Researcher: Which surface of the target does this binder cover?

Modeller: The target is a GLPGLI family protein from Flavobacteriaceae, possibly a single domain of it. The 87-residue helical minibinder lies across a short helix, several strands and the neighbouring loops, a surface that mixes aromatic, polar and charged side chains. All structures and binding effects discussed here are computed, not measured in a laboratory.

Researcher: The target sequence is: MASKILFLFSIILYSTISLGQARDTVYIQFNQKFKVMDKTEYQFSRREFNPEHIPKSYGYFIRQMEKDAWSDTHFHFSHAQRDSLTYKTFGGKPPLILKKSKSYLKDKQVLDINFFRTTPYPQICKTFEEEDSHEQDVVIFMIDEDEIKNDTLTLREVKFSRPVKQ

The starting binder is: MSEFEELKEEFIQMLKRYSKSKDKEVRELAKKALKIIDKGLVAPEPFDNLVLGAMDQSGRISPKKLLKKILEYLSIATEERKEKEKQ

Each trial is made on the best design so far, the baseline, and compared with it. What does Y73H do?

Modeller: The modelled interaction gets much stronger, and Y73H enters the baseline. On binder helix 4, both rings rest against target L85, T86, T89 and F90, but tyrosine hydrogen-bonds to target D83 and histidine to T86. Elsewhere, binder D56 gains a salt bridge with target R82, while binder R60 loses a hydrogen bond to target H76. The smaller polar ring may fit the target helix more comfortably.

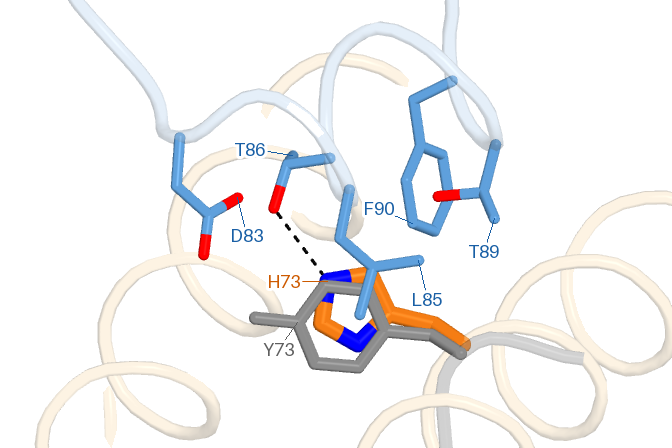
Y73H beside target D83, L85, T86, T89 and F90, with the old side chain gray, the new one orange and target residues blue. Dashes in these pictures mark polar contacts in a single prediction; a bond that most other predictions lack is treated as absent in the text.

Researcher: What about E45M/R60P?

Modeller: It ranks far worse, and the binder cannot be placed reliably. In the baseline, E45 on helix 3 touches target I54, while the binder's loop residue R60 lies against target H76, S161 and R162 and hydrogen-bonds to S161. Proline would remove that reach and constrain the loop, though either swap could be responsible.

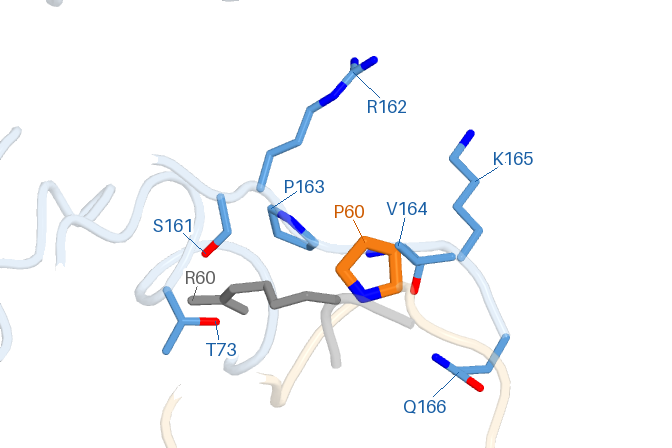
R60P laid onto the baseline pose, near target S161, R162, P163 and V164.

Researcher: How does N49R/I70V fare?

Modeller: Predicted binding is greatly reduced. On binder helix 3, arginine keeps N49's contacts with target I54 and D83, trading a hydrogen bond to the D83 backbone for a salt bridge. On helix 4, V70 meets target F90, which I70 only grazes. However, hydrogen bonds disappear from binder Q57, G59 and H73 to target F90, V164 and T86, respectively. Those wider losses may outweigh the new charge pair.

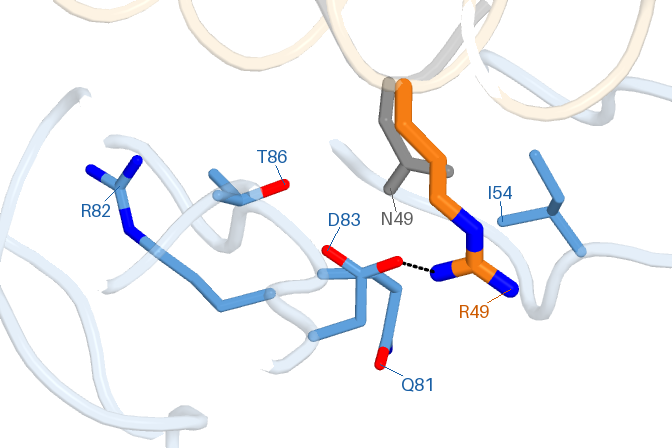
N49R with target I54, R82, D83 and T86.

Researcher: And D48F/K69T?

Modeller: That scores far below the baseline, with no dependable binding arrangement. Binder D48, on helix 3, normally sits against target P51. K69, on helix 4, contacts target F90 and hydrogen-bonds to the T89 backbone. Phenylalanine might crowd the first site and threonine fall short at the second, but this trial cannot separate them.

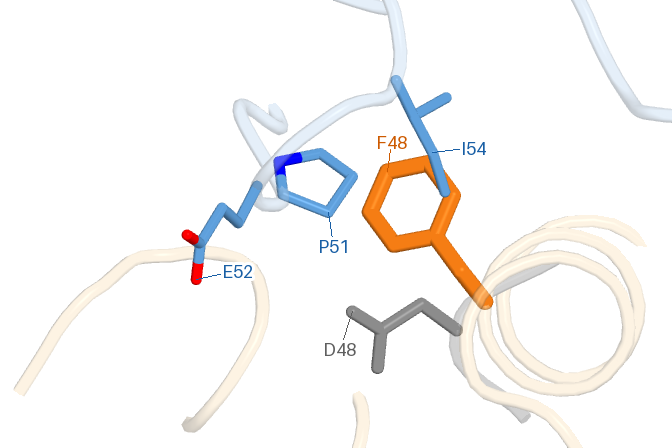
D48F superimposed on the baseline pose, beside target P51, E52 and I54.

Researcher: What happens with F4I/L7F, in binder helix 1?

Modeller: The modelled interface deteriorates sharply, and the binder's position becomes uncertain. Both original residues touch target F49, and F4 also meets target P51. Since both swaps stay hydrophobic, side-chain shape probably matters on this patch.

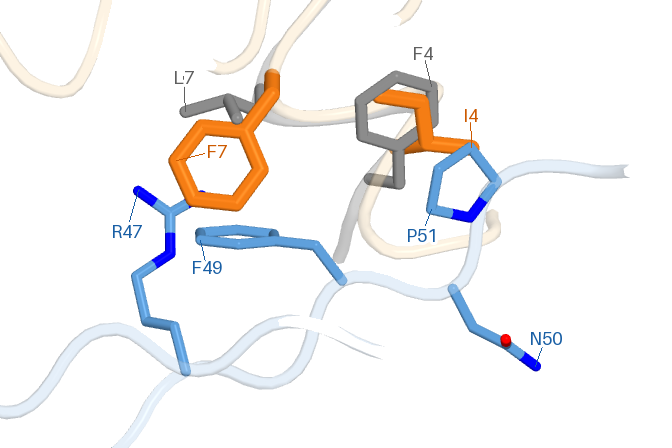
F4I and L7F laid onto the baseline pose, near target R47, F49 and P51.

Researcher: What does I76G change?

Modeller: Predicted binding is essentially unchanged, and the baseline keeps I76. This helix 4 isoleucine leans on target L85, which glycine hardly reaches, so that contact appears to contribute little.

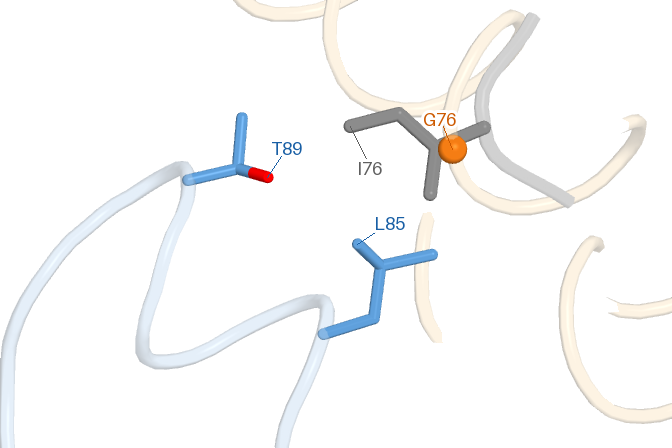
I76G next to target L85 and T89.

Researcher: How about D48V alone?

Modeller: It ranks far worse, leaving no trustworthy placement. Binder D48's contact with target P51 does not explain such sensitivity. Valine branches close to the backbone and phenylalanine is bulky, but both remove a charge, so aspartate's polarity may matter.

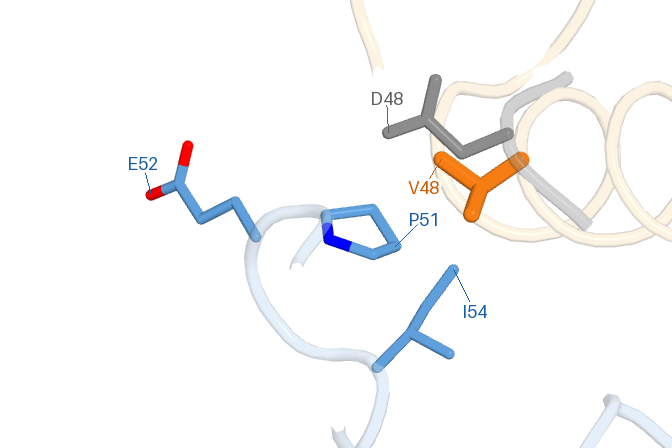
D48V overlaid on the baseline pose, with target P51, E52 and I54.

Researcher: And D48P/E80Q?

Modeller: The modelled interaction gets much weaker, and the arrangement is again unresolved. Binder E80, on helix 4, only brushes target L85. Proline removes the aspartate beside target P51 and could distort helix 3. Given D48V, it is the likelier cause, although E80Q is not tested alone.

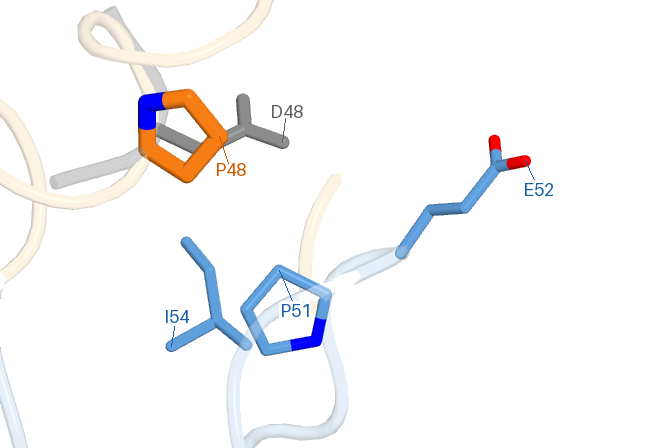
D48P placed on the baseline pose, near target P51, E52 and I54.

Researcher: What comes of P63H?

Modeller: It scores far below the baseline, without a reliable docking position. Binder P63, in helix 4, has no consistent target contact, so contacts offer no explanation. Proline might help set the local backbone shape.

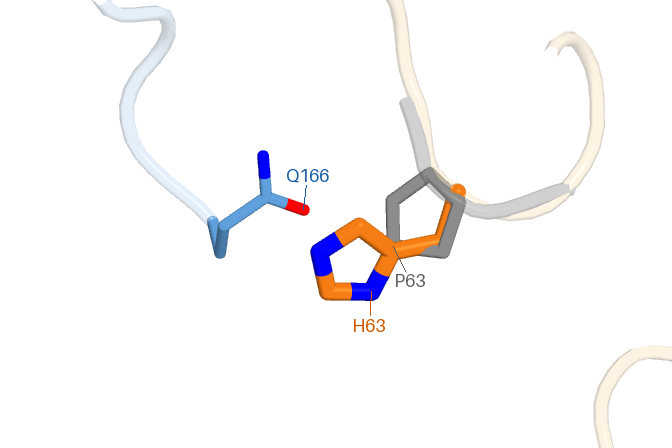
P63H laid onto the baseline pose, with target Q166.

Researcher: How does Q57N/H73Y compare?

Modeller: Predicted binding is greatly reduced. On binder helix 3, Q57 lies against target F90 and hydrogen-bonds to its backbone, whereas the shorter asparagine scarcely reaches it. Tyrosine again bonds to target D83 instead of T86. The binder shifts, picking up target F44 and S45 while its E3 loses target R47 and E48. Undoing Y73H probably costs something, given the first trial, but Q57N may contribute too.

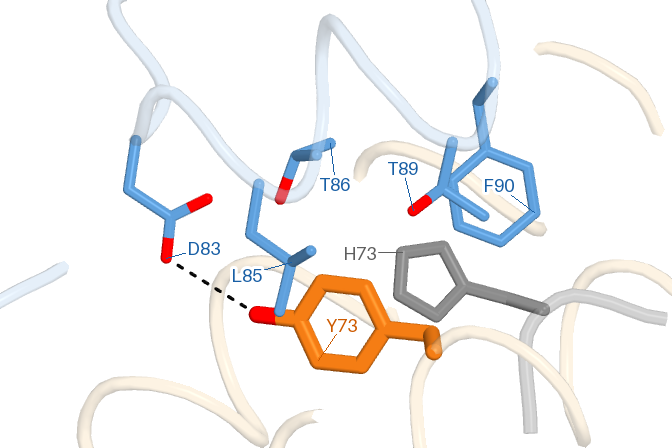
H73Y among target D83, L85, T86, T89 and F90.

Researcher: What is the result for R60K?

Modeller: The modelled interface deteriorates severely, and no clear placement emerges. Lysine keeps the positive charge, so charge alone seems insufficient. Arginine's flat, hydrogen-bonding tip may be what suits the surface formed by target H76, S161 and R162.

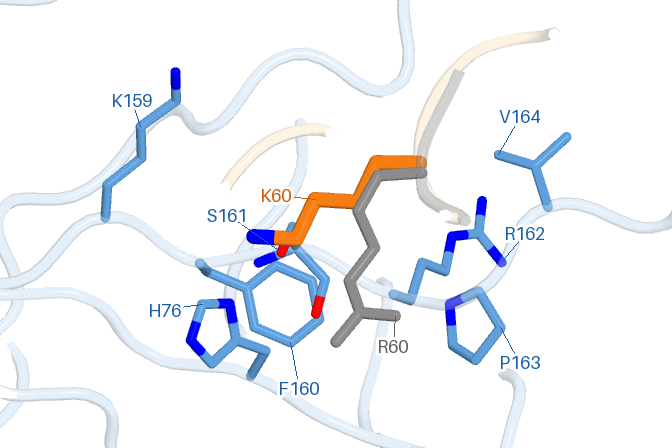
R60K overlaid on the baseline pose, near target H76, S161, R162 and P163.

Researcher: And E80W?

Modeller: It ranks worse, though the drop is less severe. Tryptophan settles against target L85, which the binder's glutamate only skims. That added contact does not explain the decline; a large hydrophobic ring may be poorly suited to the interface edge.

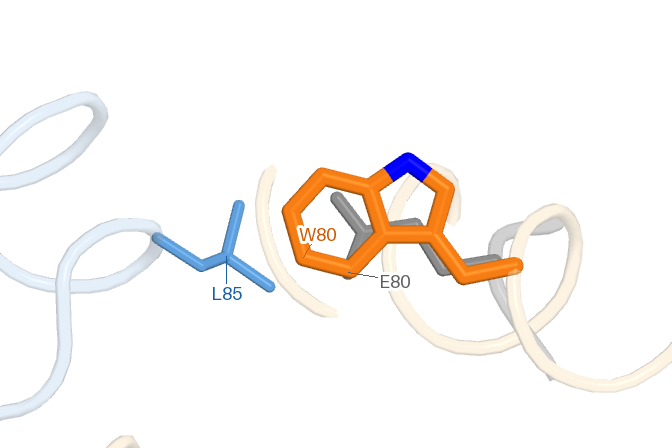
E80W beside target L85.

Researcher: What about L7M/E80T?

Modeller: The modelled interaction gets far weaker, with the binder's location in doubt. Flexible methionine may fit target F49 less well than leucine does, while threonine, near target L85, is less favorable in a helix than glutamate. Neither effect is isolated.

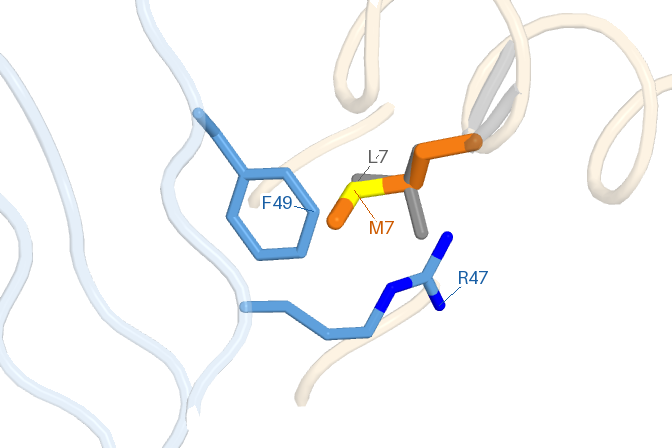
L7M superimposed on the baseline pose, with target R47 and F49.

Researcher: How does G53A/Q57H fare?

Modeller: Predicted binding is improved, and both helix 3 swaps join the baseline. Binder G53 only grazes target R82, T86 and F90, whereas alanine rests on F90. Histidine keeps Q57's contact with F90 but not the hydrogen bond to its backbone. Binder L52 gains target P51, binder R60 gains target P163, and binder H73 hydrogen-bonds to target T89. In exchange, binder A54 leaves F90, and binder E3 and N49 lose hydrogen bonds to the target backbone. Alanine may fill a small gap and steady the helix, but the credit belongs to the pair.

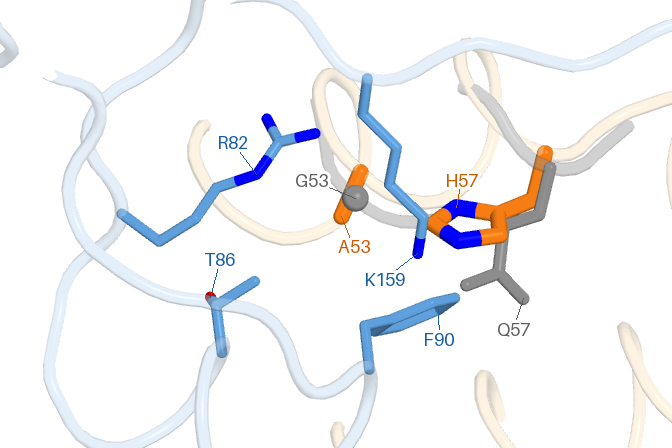
G53A and Q57H with target R82, T86, F90 and K159.

Researcher: What does A53M/E72I do?

Modeller: It scores far below the baseline. Methionine extends beyond target F90 to R82 and T86, while isoleucine on helix 4 nearly loses E72's contact with target T89. Binder N49 and L52 gain hydrogen bonds to target D83 and R82, respectively, and binder I76 loses target K88. Methionine may overfill the space, or losing the glutamate may hurt; the contacts do not settle it.

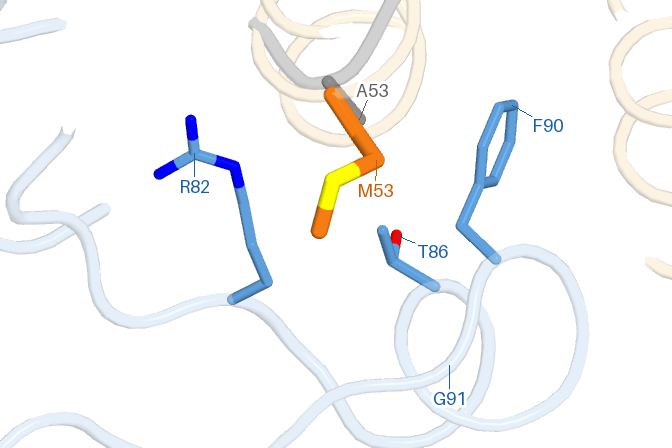
A53M near target R82, T86, F90 and G91.

Researcher: Which design is best overall?

Modeller: The one carrying G53A/Q57H/Y73H. It ranks far better than the start, and its interface is predicted with confidence.

Its sequence is: MSEFEELKEEFIQMLKRYSKSKDKEVRELAKKALKIIDKGLVAPEPFDNLVLAAMDHSGRISPKKLLKKILEHLSIATEERKEKEKQ

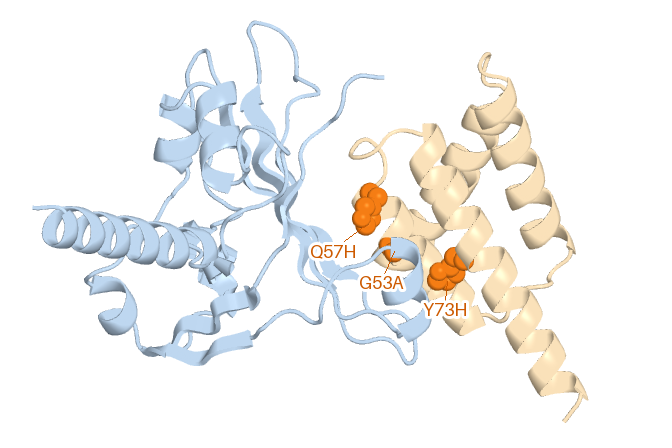
The final complex, with the target pale blue, the binder pale orange and the G53A/Q57H/Y73H side chains as orange spheres.

Researcher: So what does this target want from a binder?

Modeller: The predictions favor a close fit around the target helix. Binder L50, A53, H57 and K69 surround target F90, with small alanine and histidine favored together at 53 and 57. At binder position 73, histidine is preferred to tyrosine against target L85, T86 and T89.

On target F49 and P51, the favored design places hydrophobic F4, L7 and L52, with aspartate at binder position 48. Acidic binder residues pair with target arginines, E3 and E10 with R47 and D56 with R82, while binder N49 hydrogen-bonds to target D83. In the binder loop, G59 bonds backbone to backbone with target V164, and position 60 favors arginine over lysine.

The predictions argue against valine at binder position 48, histidine in place of P63 and tryptophan at 80. Paired swaps also caution against reshaping F4 and L7 or enlarging positions 49 and 53. Binder I76 appears dispensable, and neither an added contact nor a conserved charge guarantees stronger predicted binding.